The starting design was an antibody Fv directed at 2-iminobutanoate/2-iminopropanoate deaminase from Actinomycetes. All structures and binding outcomes here were computed, and none was tested experimentally.

Target sequence: MTISTYFPNSRRPTGAFSPAVRAGAMVFTSGHVGTDPETGQVAGDDIAAQTRATMESIGRTLEAAGAGFADVVSMTVYLTHGEDLRGMDAVYREFFDGTFPARSTVTVAGLARPDFRVEIDAIAIA

Starting design: VH: EVQLVESGGVVVQPGGSLRLSCAASGFTSRNLRMSWVRQAPGKGLEWVSLIFGRNDITYYADSVKGRFTISRDNSKNSLYLQMSSLRAEDTALYYCASSLRDEYGYYDFGFGVWGKGTTVTVSS VL: DIQMTQSPSSLSASVGDRVTITCQASQVIYFLLNWYQQKPGKAPKLLIYDASKLHTGVPSRFSGSGSGTDFTFTISSLQPEDIATYYCQQRFDYTYTFGPGTKVDIK

Backbone model:
Amino acid sequence: MTISTYFPNSRRPTGAFSPAVRAGAMVFTSGHVGTDPETGQVAGDDIAAQTRATMESIGRTLEAAGAGFADVVSMTVYLTHGEDLRGMDAVYREFFDGTFPARSTVTVAGLARPDFRVEIDAIAIA
Amino acid sequence: EVQLVESGGVVVQPGGSLRLSCAASGFTSRNLRMSWVRQAPGKGLEWVSLIFGRNDITYYADSVKGRFTISRDNSKNSLYLQMSSLRAEDTALYYCASSLRDEYGYYDFGFGVWGKGTTVTVSS
Amino acid sequence: DIQMTQSPSSLSASVGDRVTITCQASQVIYFLLNWYQQKPGKAPKLLIYDASKLHTGVPSRFSGSGSGTDFTFTISSLQPEDIATYYCQQRFDYTYTFGPGTKVDIK
Repeated sequence: MTISTYFPNSRRPTGAFSPAVRAGAMVFTSGHVGTDPETGQVAGDDIAAQTRATMESIGRTLEAAGAGFADVVSMTVYLTHGEDLRGMDAVYREFFDGTFPARSTVTVAGLARPDFRVEIDAIAIA
Repeated sequence: EVQLVESGGVVVQPGGSLRLSCAASGFTSRNLRMSWVRQAPGKGLEWVSLIFGRNDITYYADSVKGRFTISRDNSKNSLYLQMSSLRAEDTALYYCASSLRDEYGYYDFGFGVWGKGTTVTVSS
Repeated sequence: DIQMTQSPSSLSASVGDRVTITCQASQVIYFLLNWYQQKPGKAPKLLIYDASKLHTGVPSRFSGSGSGTDFTFTISSLQPEDIATYYCQQRFDYTYTFGPGTKVDIK
């Protein structure tokens, strides 16, 4: 089985992970967070702004690996605040045409930085 | 060109039934968020119903729930509104509206396409 | 249901004036708010989505701001062709509720 790694905009991340890995037909993304790609800061203080940026970042990573949201079969959503579920969902659902992938949504004690409200990863078949 | 054309509006008696149609052209309406929005004479816009997704998930305004049914036929690229138990307050111009996706297919911007509407008059 | 209100219900202004319309949601809707223009006898037209982003082809004199529950729509320099009724619409849930509208006329 050939394993390939993918980087949006052909840039390697500064961390010890690949943005996406392909193994055969399966594409796995790393967890993505809601930062502005130009500044590295959170895209906004609220869950809706961070979800928008997270999903757009996943979209770029999937595209680099030759996939799209239509190919996604599973997503995991990590929230730092349980009350953010509705705000996350209101933005998240707009990236799909009503045929949604399987999803786990969990509230965690924290993410890598205290200002992150959401992190999302995806598994696609392409 | 992208276009929505409504038809089927007529004068109807209270308690009657009517089916509105909306034909889409210049784009494929499959799975998109599509809606009926009505406007009574001299009044503002009132959202009526929404359909979206492969499974045709539907939502209705409280004022029409149980009386109206939104549906679509992908083979005809068309949206429908089946109305029953019509009341005088249902008198309105009924618009068909659709979201569109961006050039990459990822993103909806709200209702970017509207028809010219079809008039339903409920009078005794 | 999420209730939307707008203020004022109507206004008149001179060509070149700055016009401001406000919209308020009954609960937090974040940035998920659109603005539509409806000219007399015409179908509505999407002007602004996500509270502040101009839809394609919309003149830059139109702008929007706000998040949460309070939103503002601005025409920086009113033109004769801007005579219309302006509606906000929430996109937070599947009930897509419109505000009652603000009628804008020229003095």

Residues are numbered sequentially along each chain, not by an antibody scheme. Binder residues are marked VH or VL, and all others belong to the target.

The Fv sat across two helical stretches and their adjoining loops. VL Tyr30, VL Phe31, VL Leu32 and VL Phe92 lay against the helices, while VL Asp50 formed a salt bridge with Arg52 and VL Arg91 with Glu94. VH loops reached Phe69 and the segment from Arg93 to Gly98. Each variant was built from the current lead and compared with it.

## Variant 1: VL 31

Alanine in place of VL Phe31 was predicted to be very harmful. The ring had covered Ala48, Ala49 and Arg52, and without it no reliable pose emerged. A methyl group was probably too small to cover this patch.

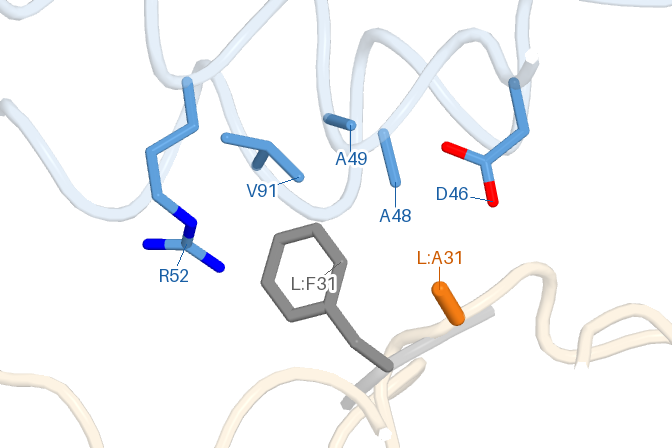
Alanine in place of VL Phe31 near Ala48, Ala49 and Arg52, with the old side chain gray, the new one orange and target residues blue. Only one of the repeated predictions is pictured each time, with dashes for its possible hydrogen bonds; the text counts only contacts that most of the models share.

## Variant 2: VH 53, VL 32 and 94

With threonine in place of VH Gly53, tryptophan in place of VL Leu32 and isoleucine in place of VL Tyr94, predicted affinity decreased sharply. The glycine had grazed Asp97 and Gly98, the leucine had met Ala90 and Val91, and the tyrosine had rested against Arg93. The variant could not be placed with confidence. Crowding was plausible, but no single mutation could be blamed.

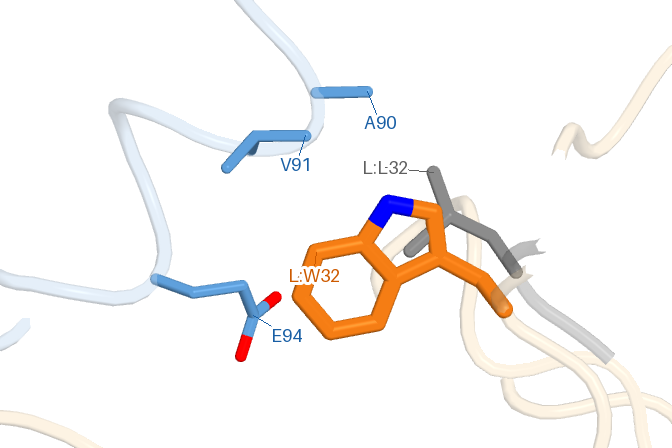
Tryptophan in place of VL Leu32, beside Ala90, Val91 and Glu94.

## Variant 3: VH 101, VL 32 and 92

Glycine in place of VH Arg101, proline in place of VL Leu32 and leucine in place of VL Phe92 sent computed binding far down, leaving the pose uncertain. The arginine had been peripheral, but the VL pair had covered Arg86, Gly87, Ala90 and Val91. Smaller side chains may have left that helix face exposed, and proline may have distorted its loop.

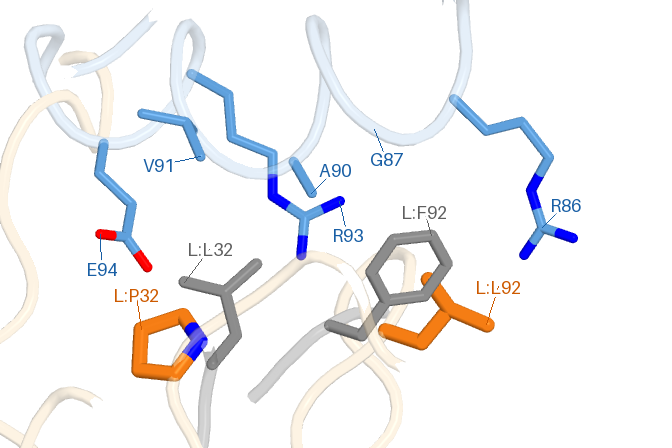
Leucine in place of VL Phe92 and proline in place of VL Leu32, overlaid on the earlier pose near Arg86, Ala90 and Val91.

## Variant 4: VH 106

Arginine in place of VH Tyr106 was predicted to be helpful, and this variant became the current lead. The side chain traded contact with Phe69 for Phe95. VH Tyr107 left Arg52, met Asp97 and formed a backbone hydrogen bond with Glu94. VH Arg33 lost contact with Glu94 but bonded to the Phe96 backbone. The gain probably reflected this closer engagement of the target's main chain.

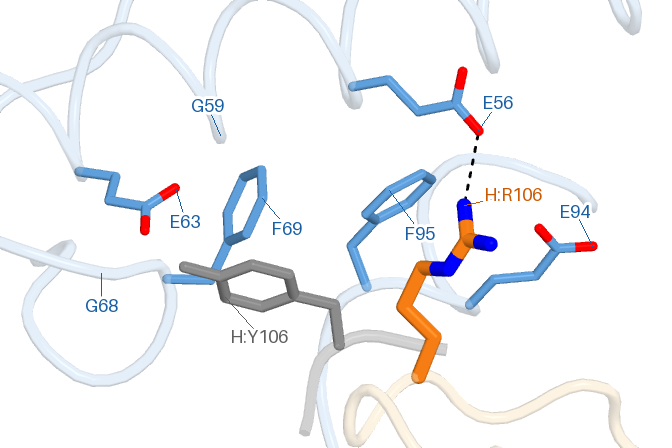
Arginine in place of VH Tyr106, among Glu56, Phe69, Glu94 and Phe95.

## Variant 5: VH 106

Aspartate in place of VH Arg106 greatly decreased predicted affinity, and no dependable pose remained. Short and negative, aspartate probably could not reproduce the contact with Phe95 and may have been repelled by nearby Glu56 and Glu94.

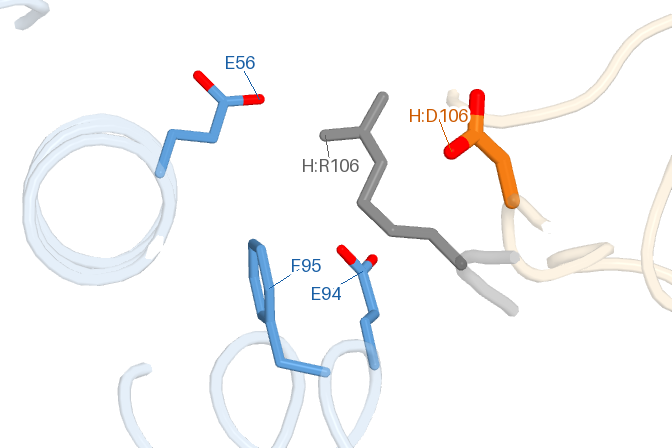
Aspartate in place of VH Arg106, overlaid on the earlier pose near Glu56, Glu94 and Phe95.

## Variant 6: VH 33, VL 31 and 91

Computed binding went down steeply with glycine in place of VH Arg33, tryptophan in place of VL Phe31 and threonine in place of VL Arg91. These mutations removed the groups bonding to the Arg93 and Phe96 backbones and pairing with Glu94, and enlarged the ring over Ala48. With the complex poorly defined, their effects could not be separated.

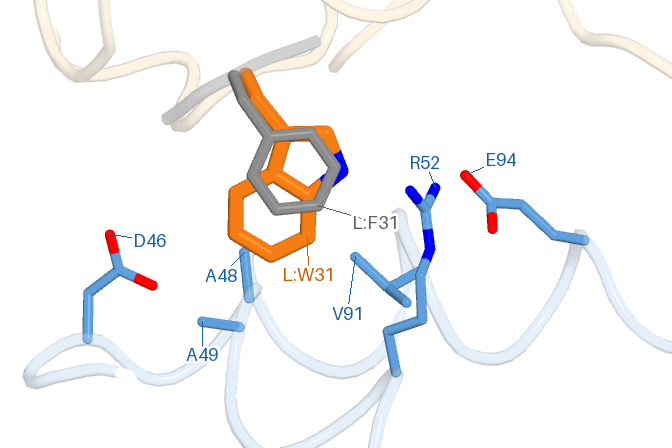
Tryptophan in place of VL Phe31, overlaid on the earlier pose near Ala48, Ala49 and Arg52.

## Variant 7: VL 30

Glutamate in place of VL Tyr30 was predicted to be strongly harmful and gave no trustworthy pose. The tyrosine had spanned Asp46, Ile47, Ala48 and Gly87. Losing its broad ring probably mattered, and a negative charge near Asp46 and Asp84 may have added to the cost.

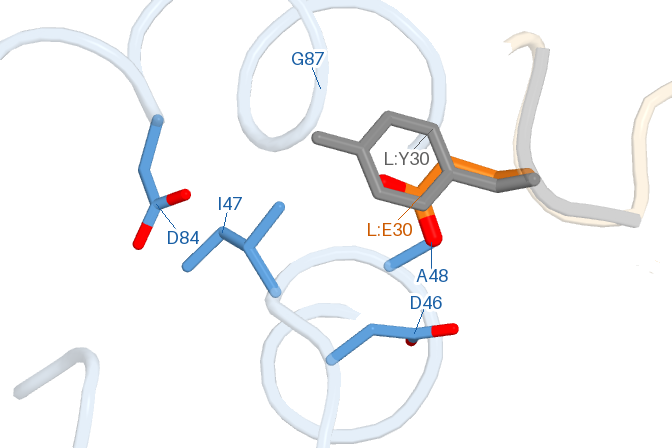
Glutamate in place of VL Tyr30, overlaid on the earlier pose near Asp46, Ile47 and Asp84.

## Variant 8: VL 30

Methionine in place of VL Tyr30 also decreased predicted affinity sharply, again without a settled pose. Since methionine is uncharged and hydrophobic, repulsion could not explain both losses. The site seemed to need tyrosine's flat, rigid shape.

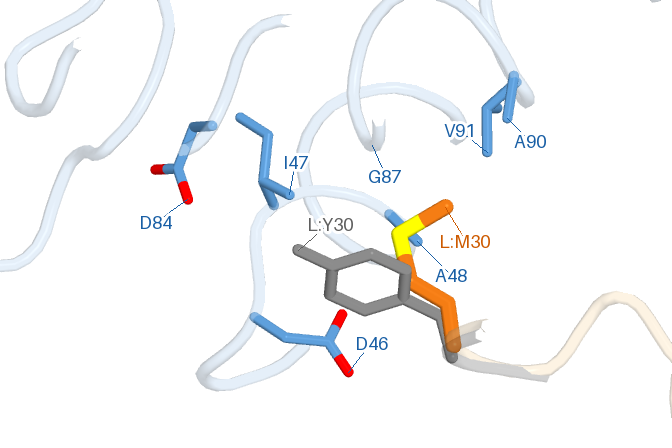
Methionine in place of VL Tyr30, overlaid on the earlier pose near Ile47, Ala48 and Gly87.

## Variant 9: VH 57 and 106, VL 31

Leucine in place of VH Ile57, tyrosine in place of VH Arg106 and tyrosine in place of VL Phe31 brought computed binding down. The leucine only brushed Gly98 and Phe100, and VL Tyr31 added contact with Val91. VH Tyr106 left Phe95 for Phe69 and Gly59, and the hydrogen bonds gained in variant 4 disappeared. This reversal probably contributed, though it was not isolated.

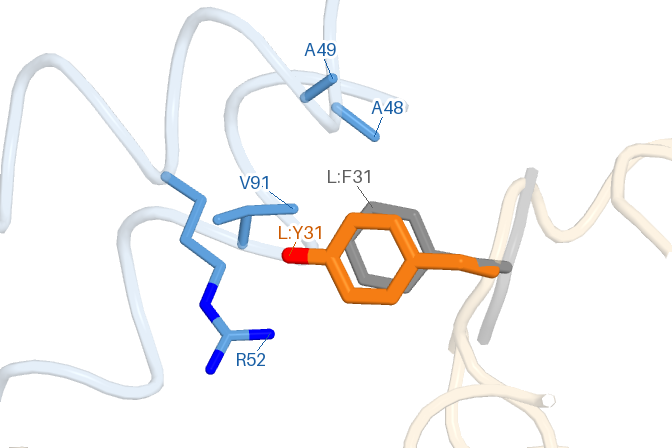
Tyrosine in place of VL Phe31, beside Ala48, Arg52 and Val91.

## Variant 10: VL 30, 31 and 96

Together, isoleucine in place of VL Tyr30, arginine in place of VL Phe31 and lysine in place of VL Tyr96 were predicted to be very harmful. The binding mode became unclear. VL Tyr96 had made no consistent contact, so losing both rings around Ala48 was the likelier cause, perhaps worsened by a positive charge near Arg52.

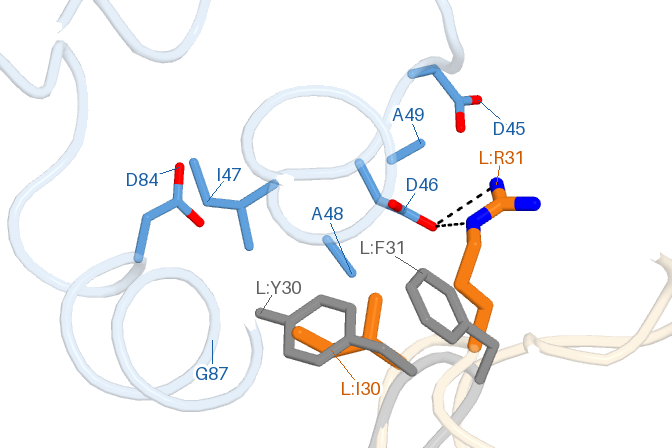
Isoleucine in place of VL Tyr30 and arginine in place of VL Phe31, near Asp46, Ile47 and Ala48.

## Variant 11: VH 33, VL 50 and 94

Predicted affinity decreased greatly with tyrosine in place of VH Arg33, alanine in place of VL Asp50 and asparagine in place of VL Tyr94. No credible pose was found. The mutations removed the salt bridge to Arg52 and the ring against Arg93, and altered a hydrogen-bond donor to the target backbone. Which mattered most was unresolved.

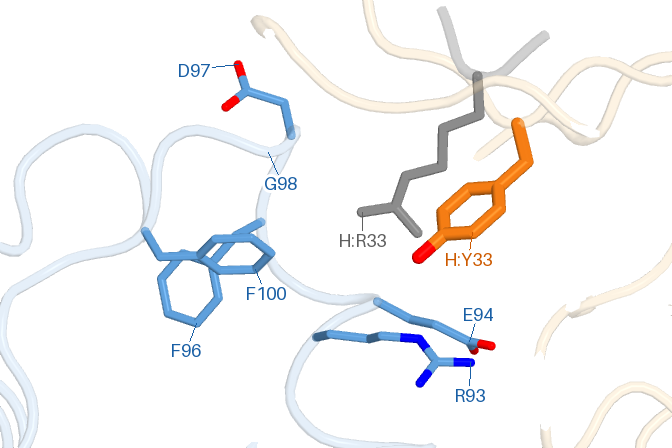
Tyrosine in place of VH Arg33, near Arg93, Phe96 and Asp97.

## Variant 12: VH 33 and 54, VL 31

Histidine in place of VH Arg33, lysine in place of VH Arg54 and leucine in place of VL Phe31 drove computed binding far down. The histidine lost the hydrogen bonds to the Arg93 and Phe96 backbones, and the leucine touched Ala48 and Ala49 but missed Arg52. New hydrogen bonds, from the VH Lys54 backbone to Asp97 and from VL Tyr94 to Arg93, apparently did not compensate.

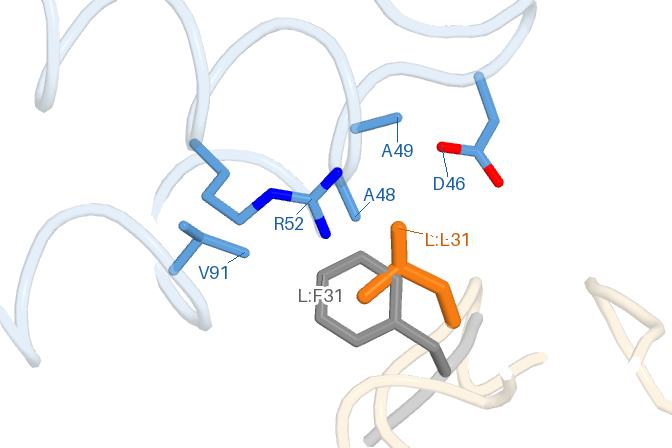
Leucine in place of VL Phe31, beside Ala48, Ala49 and Arg52.

## Variant 13: VH 33, 52 and 102

With tyrosine in place of VH Arg33, threonine in place of VH Phe52 and glycine in place of VH Asp102, predicted affinity increased. All three were carried into the current lead.

VH Tyr33 kept the hydrogen bond to the Phe96 backbone and lay against Asp97, giving up both the bond to Arg93 and the like-charge pairing with it. The threonine largely surrendered contact with Gly98 and Phe100, but its smaller size may have let the loop approach: VH Arg54 and VH Asn55 now bonded to the Asp97 and Gly98 backbones. VH position 102 had no steady contact before or after. No mutation could be credited alone, but tyrosine at VH 33 was evidently tolerated in this setting, which pointed to the VL mutations in variant 11.

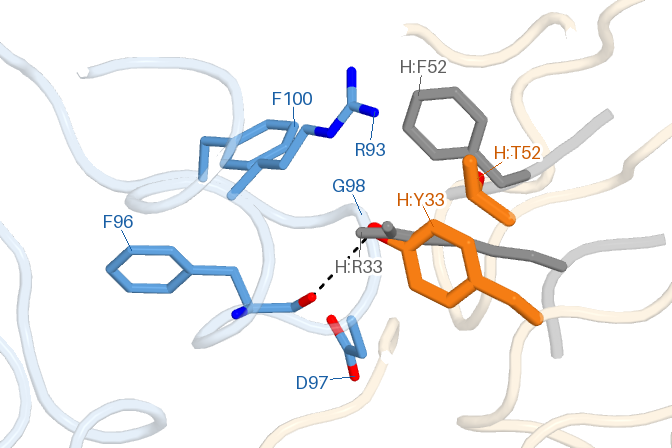
Tyrosine in place of VH Arg33 and threonine in place of VH Phe52, near Phe96, Asp97 and Gly98.

## Variant 14: VL 31

On its own, tyrosine in place of VL Phe31 was predicted to be harmful. The ring still met Ala48 and Arg52 but exchanged Ala49 for Val91, while VL Arg91 moved away from the like-charged Arg52. These shifts did not clearly explain the loss, although the added hydroxyl may have suited the largely nonpolar patch poorly.

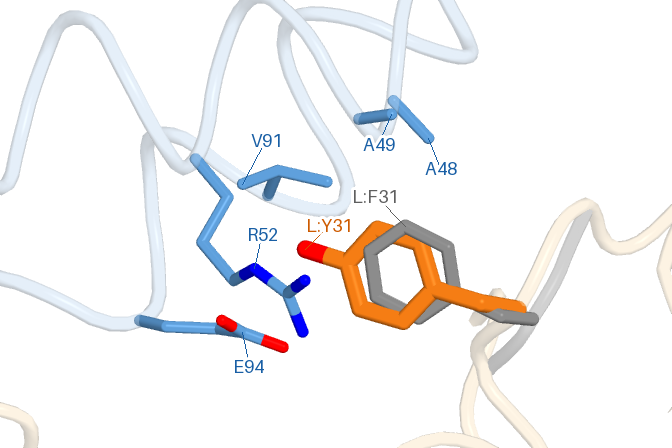
Tyrosine in place of VL Phe31, among Ala48, Ala49, Arg52 and Val91.

## Variant 15: VH 106, VL 31 and 93

Computed binding went down sharply with asparagine in place of VH Arg106, tyrosine in place of VL Phe31 and tryptophan in place of VL Asp93. The pose was unreliable. In the current lead, the arginine touched Phe95 and formed a salt bridge with Glu94, which neutral asparagine could not. The aspartate had only skimmed Arg86 and Arg93. The drop exceeded that for VL Tyr31 alone, implicating at least one of the other mutations.

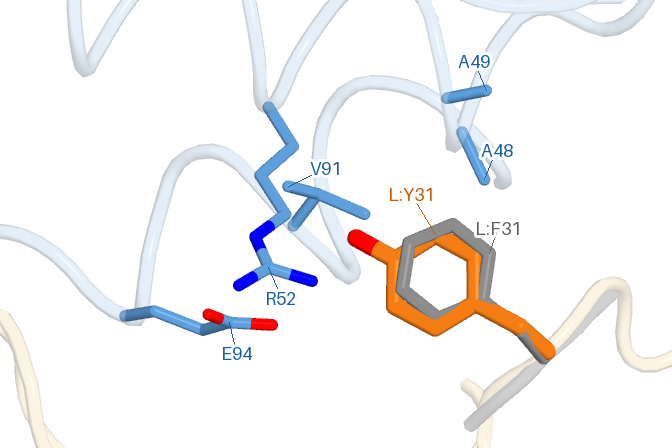
Tyrosine in place of VL Phe31, near Ala48, Arg52 and Glu94.

## Final design

Variant 13 was the best overall, with a confidently modelled interface and far higher predicted affinity than the start. It carried VH Tyr33, VH Thr52, VH Gly102 and VH Arg106, with VL unchanged.

Final sequence: VH: EVQLVESGGVVVQPGGSLRLSCAASGFTSRNLYMSWVRQAPGKGLEWVSLITGRNDITYYADSVKGRFTISRDNSKNSLYLQMSSLRAEDTALYYCASSLRGEYGRYDFGFGVWGKGTTVTVSS VL: DIQMTQSPSSLSASVGDRVTITCQASQVIYFLLNWYQQKPGKAPKLLIYDASKLHTGVPSRFSGSGSGTDFTFTISSLQPEDIATYYCQQRFDYTYTFGPGTKVDIK

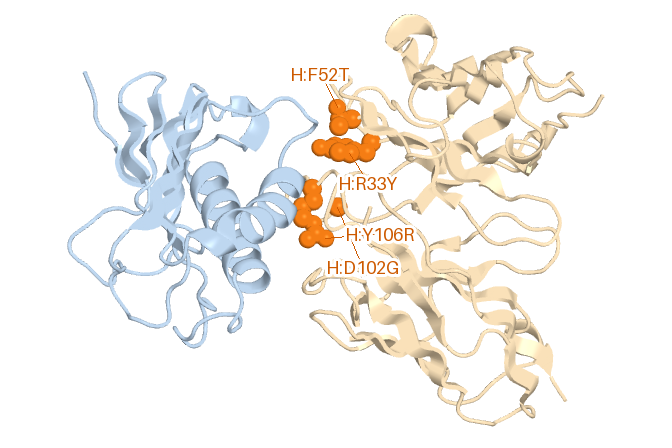
The final complex, with the target pale blue, the binder pale orange and side chains that differ from the start as orange spheres.

On the target's helices, the predictions favored tyrosine at VL 30 and phenylalanine at VL 31, flat rings covering Asp46 to Ala49, Arg52 and Gly87. Smaller, flexible or charged replacements fared poorly, as did an added hydroxyl at VL 31. VL Leu32, VL Phe92 and VL Tyr94, along with the salt bridges from VL Asp50 to Arg52 and VL Arg91 to Glu94, also appeared worth keeping, though they were changed only in combinations.

At VH 106, the predictions favored a long, positive side chain reaching Glu94 and Phe95, and argued against a short, acidic one. Along the target's loop from Phe96 to Thr99, they favored hydrogen bonds to the main chain, supplied by VH Tyr33 and VH residues 53 to 55, with a small side chain at VH 52 probably leaving room for them.